A glutamate juts from a helix near the C-terminus of the target, a VOC family protein from Streptomyces, with two arginines close behind it. A proline-bearing loop and a partly hydrophobic strand complete the site, which a 65-residue helical minibinder covers. All structures and changes in binding described here are computed estimates, and none has been tested by experiment.

Target sequence: MSILKTYARLWTDDLDRALPLLAELTGAEPDLRLAFHSVELAAIGDFLVIAGPAEERAKYAHASATVVVEDLDALAMTLQAADATVTTPTTSGPTGRFLYARHADGSEVEYVEWTPEVIRRVIHR

Starting binder: MSEVIKKGLELVEEMIEAAKEGDNEKEFELLQEFHDLVKAHPEYQEELVDIFDDYFDRELEIRKR

Computed backbone of the complex, before any changes:
Amino acid sequence: MSILKTYARLWTDDLDRALPLLAELTGAEPDLRLAFHSVELAAIGDFLVIAGPAEERAKYAHASATVVVEDLDALAMTLQAADATVTTPTTSGPTGRFLYARHADGSEVEYVEWTPEVIRRVIHR
Amino acid sequence: MSEVIKKGLELVEEMIEAAKEGDNEKEFELLQEFHDLVKAHPEYQEELVDIFDDYFDRELEIRKR
């Protein structure tokens, strides 16, 4: 189990308005820009920006971070041993599998296992 | 060209068309099918990954406005 990348999550109603500042601050262009249900997601530097109408993006506001790991099943075992609660079970997403967990201290995080093609794009480009 | 590579190329074109149409659910279904193709054919992983990288670049351009 190894962490490949950690994202700070941001929420906006307009991705095109949000991205220029982030591009300037990070010195990067977006690695990914994809739709998922009623929201659009963009990965830029160490930010994951979740864009959409207020009621749609609010569904994702409970988690402060997205953490990409090599092995989601191994991570889930580590979380369980540390008394974390899985609040969203392992589910298919646009970049691979994900789950949400609330740590024993109350913080909530999305954990993602990327597919090889997404790893290649973001990590090994 | 192998059947696997041909399928990968077809899926990317279909995903791009779904993106242009704003059909997020169709794009997601096709994306899952592409991921499954890569998983089922590790012998073609390098080629399929290259095909998919082109999809990400094209997706970025479609969503820029």

The binder's helix 2 lays F28, L31 and H35 against the target loop around P94, and H35 also reaches that glutamate, E117. Helix 3 offers acidic side chains to the target's R120 and R121, then runs along its L32–A35 strand. Each variant is built on, and compared with, the current lead, initially the starting design.

Probably, N24T+E46Y leaves the binder holding the target less tightly. In the current lead, N24 on helix 2 rests on target A35 and hydrogen-bonds to the backbone of target H37, while E46 on helix 3 forms a salt bridge with target R120. The variant cannot be placed reliably, so either replacement could be responsible. Neither is kept.

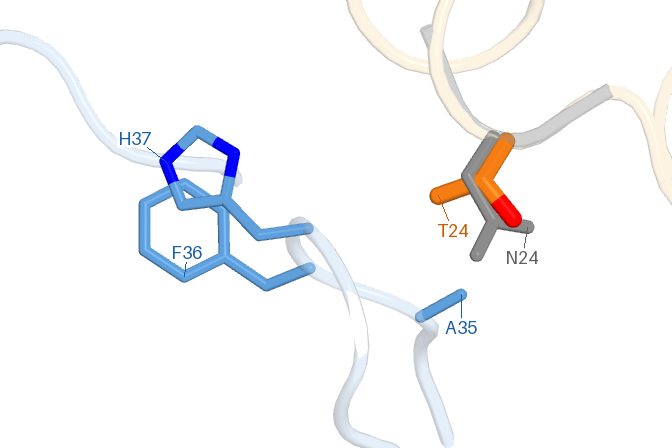
N24T beside target A35, F36 and H37, with the old side chain gray, the new one orange and target residues blue. Throughout, dashed lines are the polar contacts of just the one model drawn; some don't hold up in repeat predictions, and the text doesn't count them.

The predicted affinity conferred by K7R roughly equals that of the current lead. This position lies on helix 1, where neither lysine nor arginine keeps in contact with the target. K7 stays.

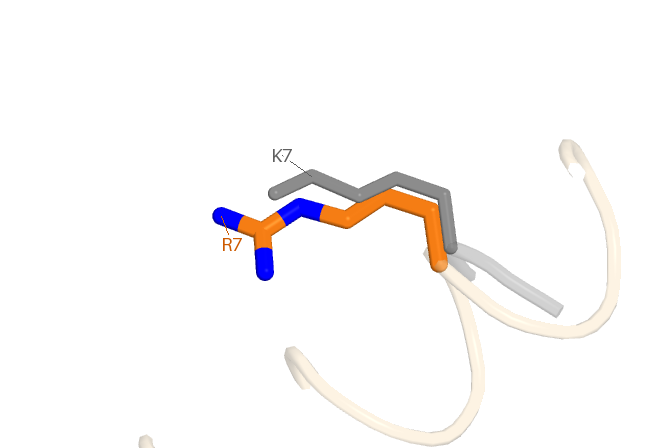
K7R, with no target residue near enough to draw.

As a result of H35Y+K64Q, much of the predicted affinity is lost. Binder H35 hydrogen-bonds to the target's E117 and P94 backbone and packs against its T115, whereas K64, in the binder's tail, only grazes target R33. No dependable bound arrangement emerges, and the pair is dropped. The richer contacts of H35 make its replacement the likelier cause.

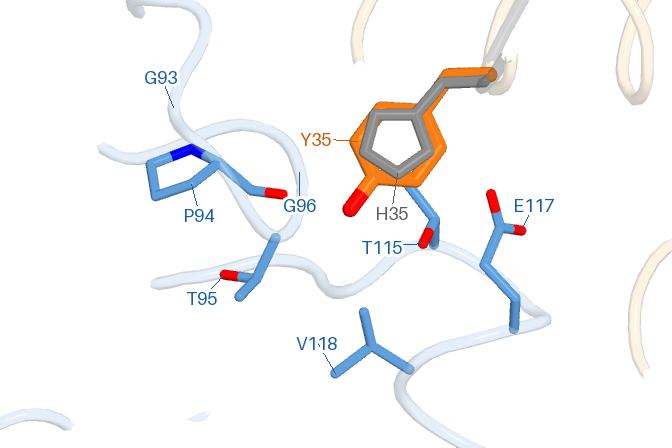
H35Y, overlaid on the earlier pose, among target P94, T115 and E117.

For the E46D variant, the computed strength of binding persists. Aspartate is one methylene shorter, and the salt bridge to target R120 dwindles to a glancing touch. That bridge seems to contribute little, as is common where water competes for the charges. E46 stays.

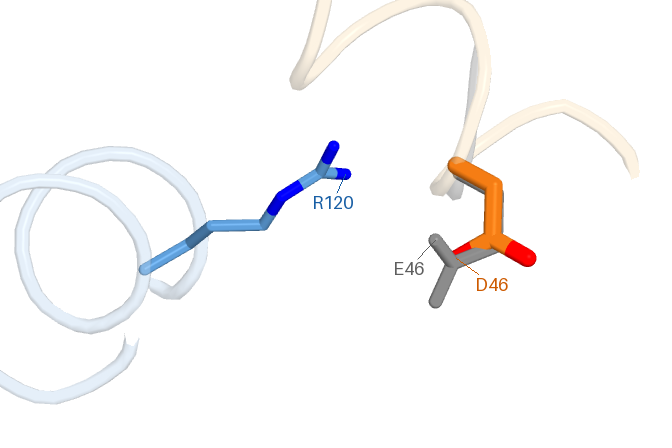
E46D beside target R120.

In silico, F52D+Y55I should lower affinity sharply. On helix 3, F52 lies against target E117, while Y55 has no lasting target contact. The variant finds no trustworthy placement and is discarded. Aspartate would remove a broad packing surface and put a negative charge beside the glutamate, a plausible cause, though Y55I may contribute.

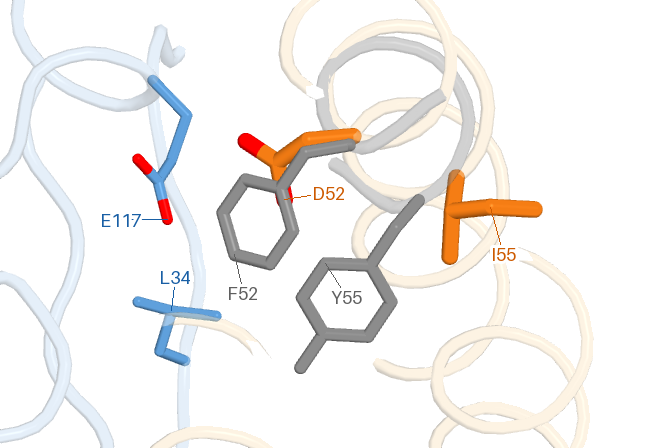
F52D+Y55I, overlaid on the earlier pose, with target L34 and E117.

With Y55L+F56Y, the binder is expected to bind far less tightly. F56, on helix 3, sits among the target's L32, L34, V118 and R121, and this largely nonpolar niche may not accommodate an added hydroxyl. However, the variant's binding mode is uncertain, and it too removes the binder's Y55 ring, which could matter indirectly. The current lead stands.

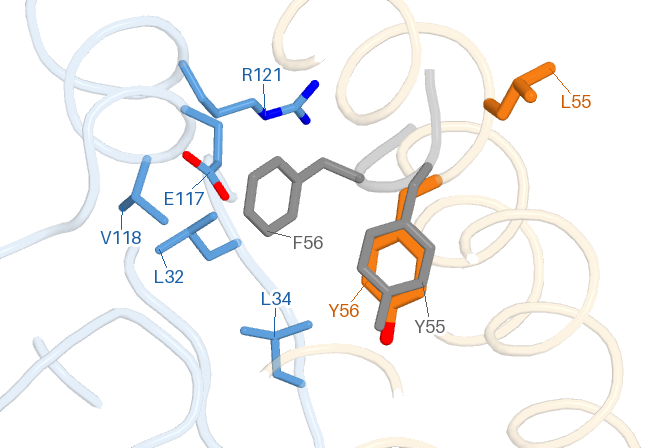
Y55L+F56Y, overlaid on the earlier pose, among target L32, L34, V118 and R121.

E59Q probably leaves the modeled binder holding on about as tightly. Glutamate at this helix 3 position leans on target L34, while glutamine only skims target R33 and L34. Neither the charge nor the closer fit appears important, and E59 stays.

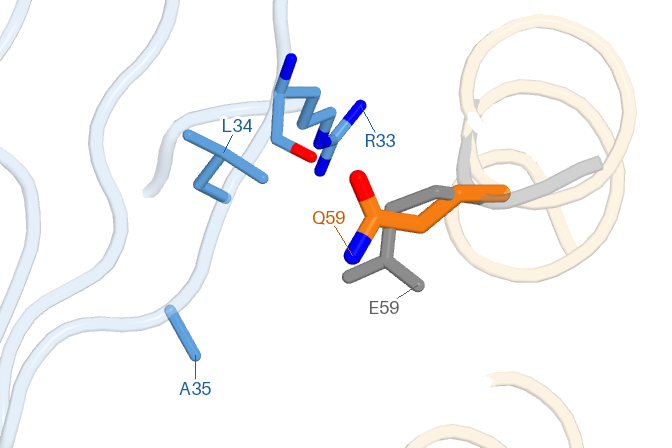
E59Q beside target R33, L34 and A35.

The predicted affinity conferred by H35Y alone trails that of the current lead by a wide margin. Again no convincing complex forms, so this replacement does its damage without K64Q. Histidine's compact ring can both donate and accept hydrogen bonds, and the longer tyrosine presumably cannot link the target's P94 backbone and E117 in the same way. H35 stays.

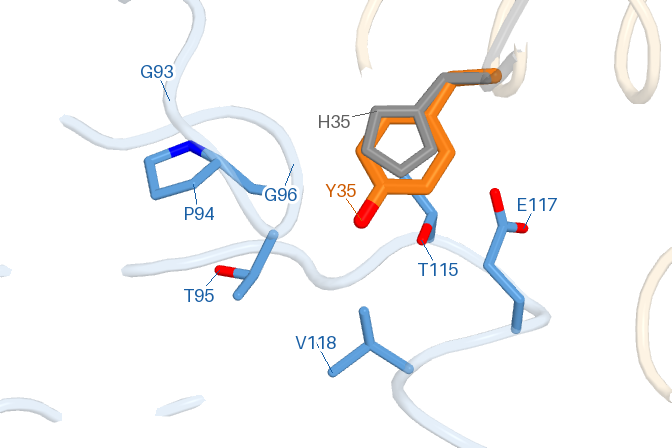
H35Y alone, overlaid on the earlier pose, near target P94, T115 and E117.

As a result of D50E, predicted affinity is neither appreciably gained nor lost. The longer side chain on helix 3 gives up the salt bridge to target R120, and binder F56 slips off target V118. This second bridge to the arginine also looks individually dispensable. The replacement is not kept.

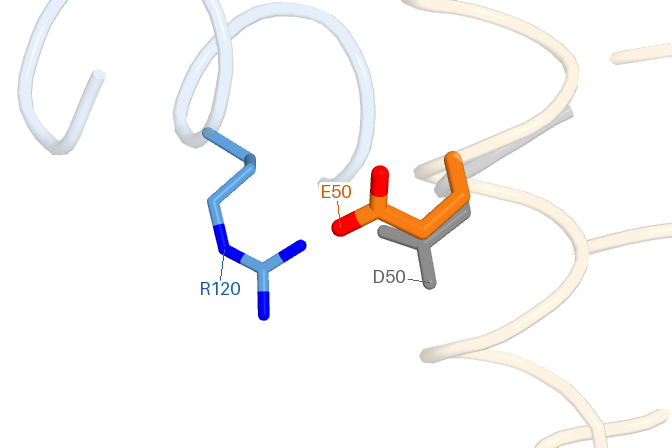
D50E beside target R120.

For the F56M variant, the computed strength of binding grows greatly. Methionine keeps the contacts with target L32, L34 and R121 and trades V118 for R33. Elsewhere, binder F34 now meets target E117, while D50 loses its bridge to target R120. Binder R63 loses its backbone hydrogen bond with target R33 and its packing against target A35, and its charge comes close to that of R33.

These mixed changes do not by themselves explain so large a gain. A flexible, unbranched side chain may simply fit this niche better than a rigid ring. F56M becomes the current lead.

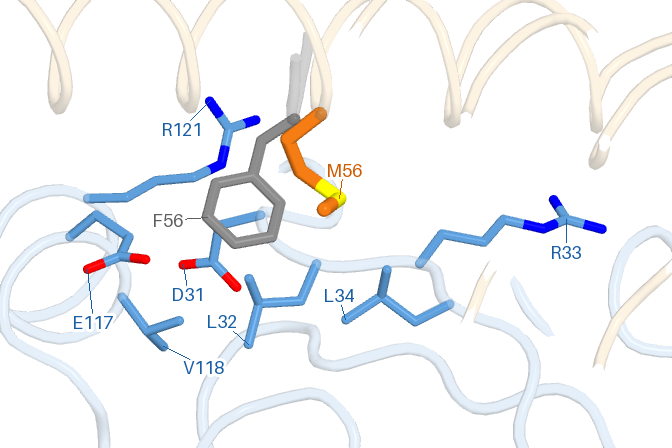
F56M among target L32, R33, L34, V118 and R121.

In silico, K64R should not noticeably alter affinity. Neither side chain in the binder's tail engages the target steadily, and the charge is unchanged. K64 stays.

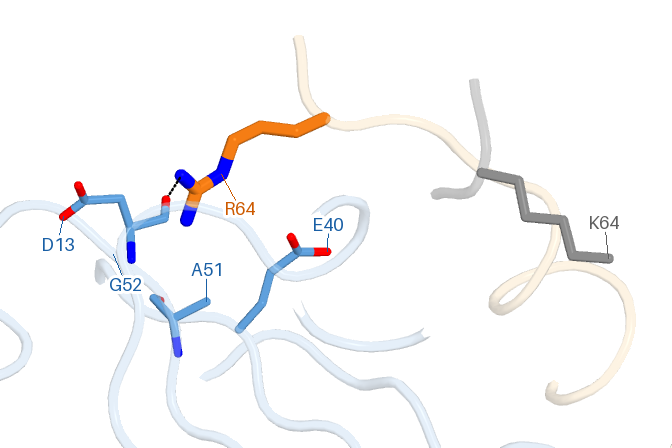
K64R, with the old binder overlaid on the new pose, and target D13, E40, A51 and G52.

With Q45E, the binder is expected to bind about as tightly. Glutamine on helix 3 brushes target P116. Glutamate also brushes target R120 but forms no salt bridge, and binder R63 loses contact with target E40. A nearby opposite charge is apparently not enough, so Q45 stays.

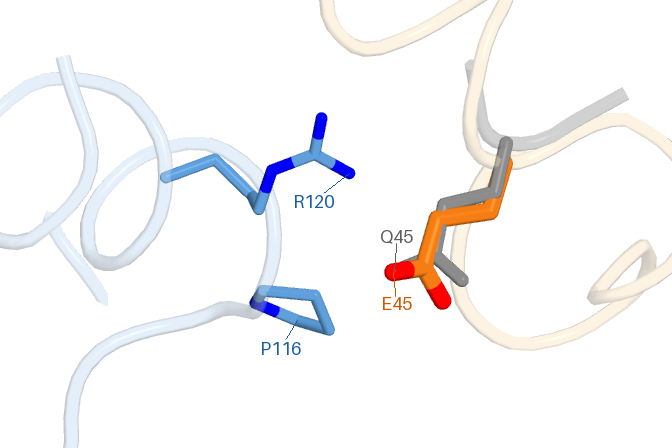
Q45E near target P116 and R120.

Probably, E25D+E46D leaves modeled binding about as tight as before. Shortening E25 on helix 2 reduces its hydrogen bond with target H37 to a faint contact. D46 this time retains the bridge to target R120, and binder F52 gains contact with target R121. These changes may be minor or may cancel, and neither replacement is kept.

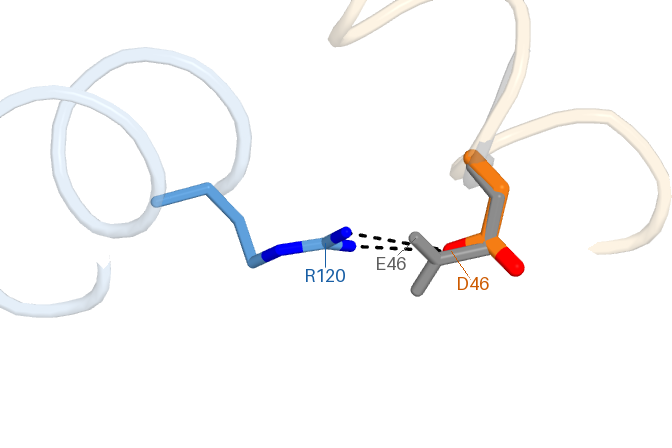
E46D next to target R120.

The predicted affinity conferred by V49I+D53F falls far behind that of the current lead. On helix 3, V49 nestles against target E117 and R120, and D53 holds target R121 through a salt bridge and a backbone hydrogen bond. The variant has no reliable docked position and is dropped. Phenylalanine cannot pair with arginine's charge as aspartate does, and isoleucine may crowd its neighbors, but the effects cannot be separated.

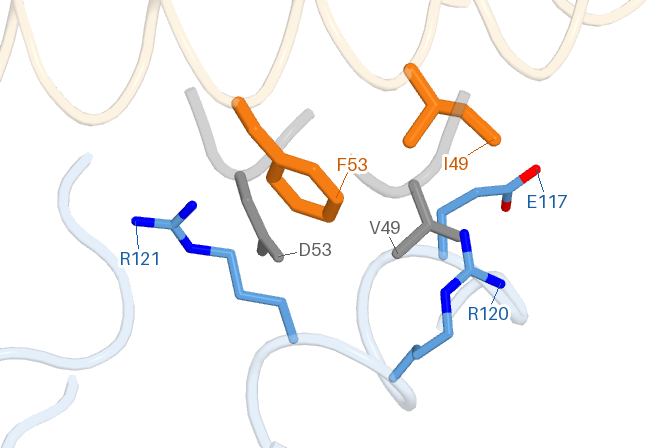
V49I+D53F with target E117, R120 and R121.

As a result of L31I+L60I, predicted affinity is gained. I31 on helix 2 meets target P94, as leucine does. I60 on helix 3 keeps target P30 and R33 and adds L32. Binder R63 regains its backbone hydrogen bond to target R33, settles against target L34 and A35, and escapes the like-charge encounter, while binder Y55 loses a contact with target L34.

The branched isoleucine at 60 may seat the helix better along the strand, although neither replacement is tested alone. Both join F56M in the current lead.

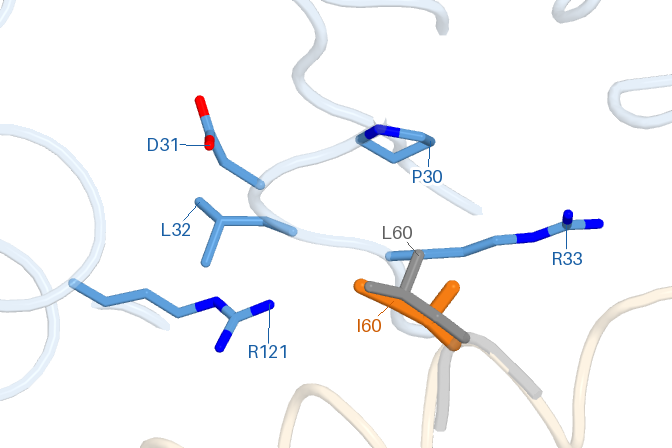
L60I beside target P30, L32 and R33.

For the F52V+R63L variant, the computed strength of binding shrinks drastically. Valine still touches target E117 but, unlike F52, misses V118. Leucine retains the backbone hydrogen bond and the contacts with target R33 and L34, but not A35 and E40. Over on helix 2, F34 leaves target E117 and H35 loses both hydrogen bonds. The F52 ring may brace that cluster, though R63L could share the blame. The pair is dropped.

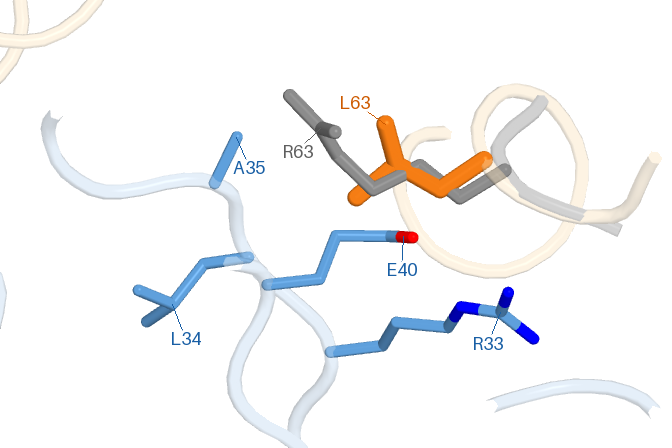
R63L beside target R33, L34, A35 and E40.

In silico, E46Y should leave affinity essentially unaltered. Tyrosine exchanges the salt bridge for a light touch on target R120 and is not kept. This tolerance points to N24T as the likelier cause of the N24T+E46Y loss, although the binder has changed in between.

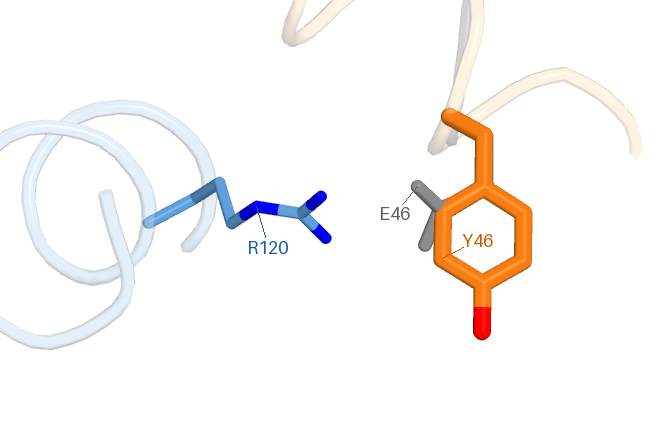
E46Y beside target R120.

The best design is L31I+F56M+L60I, which has a confidently modeled interface and is predicted to bind far better than the start.

Final binder: MSEVIKKGLELVEEMIEAAKEGDNEKEFELIQEFHDLVKAHPEYQEELVDIFDDYMDREIEIRKR

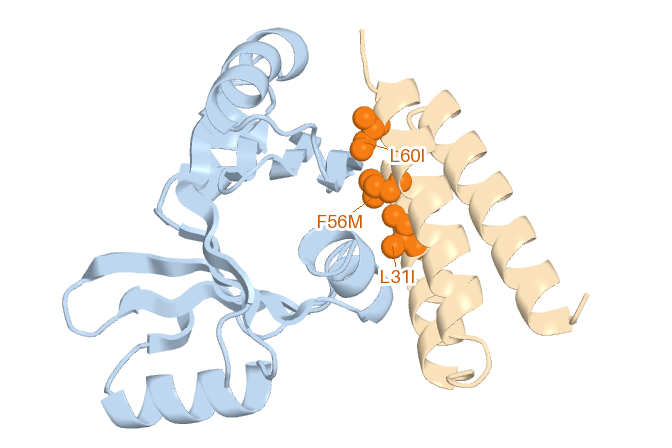
The final complex, with the target pale blue, the binder pale orange and the replaced side chains I31, M56 and I60 as orange spheres.

Against this target, the predictions favor aliphatic side chains along its L32–L34 strand: methionine at binder position 56 above all, and isoleucine at 60, paired with isoleucine at 31 over target P94. They favor histidine at 35 to link the target's P94 backbone with E117, and argue against tyrosine there.

On the weaker evidence of paired replacements, they favor keeping the binder's aromatic F52 and small V49 beside target E117, acidic D53 at target R121, long R63 across the strand, hydrogen-bonding N24 at target H37, and Y55. Avoid shrinking or charging position 52, making 53 hydrophobic, or placing tyrosine at 56. Binder positions 7, 25, 45, 46, 50, 59 and 64 tolerate conservative changes without predicted benefit, so close fit in the middle of the site appears to matter more than any single polar contact at its rim.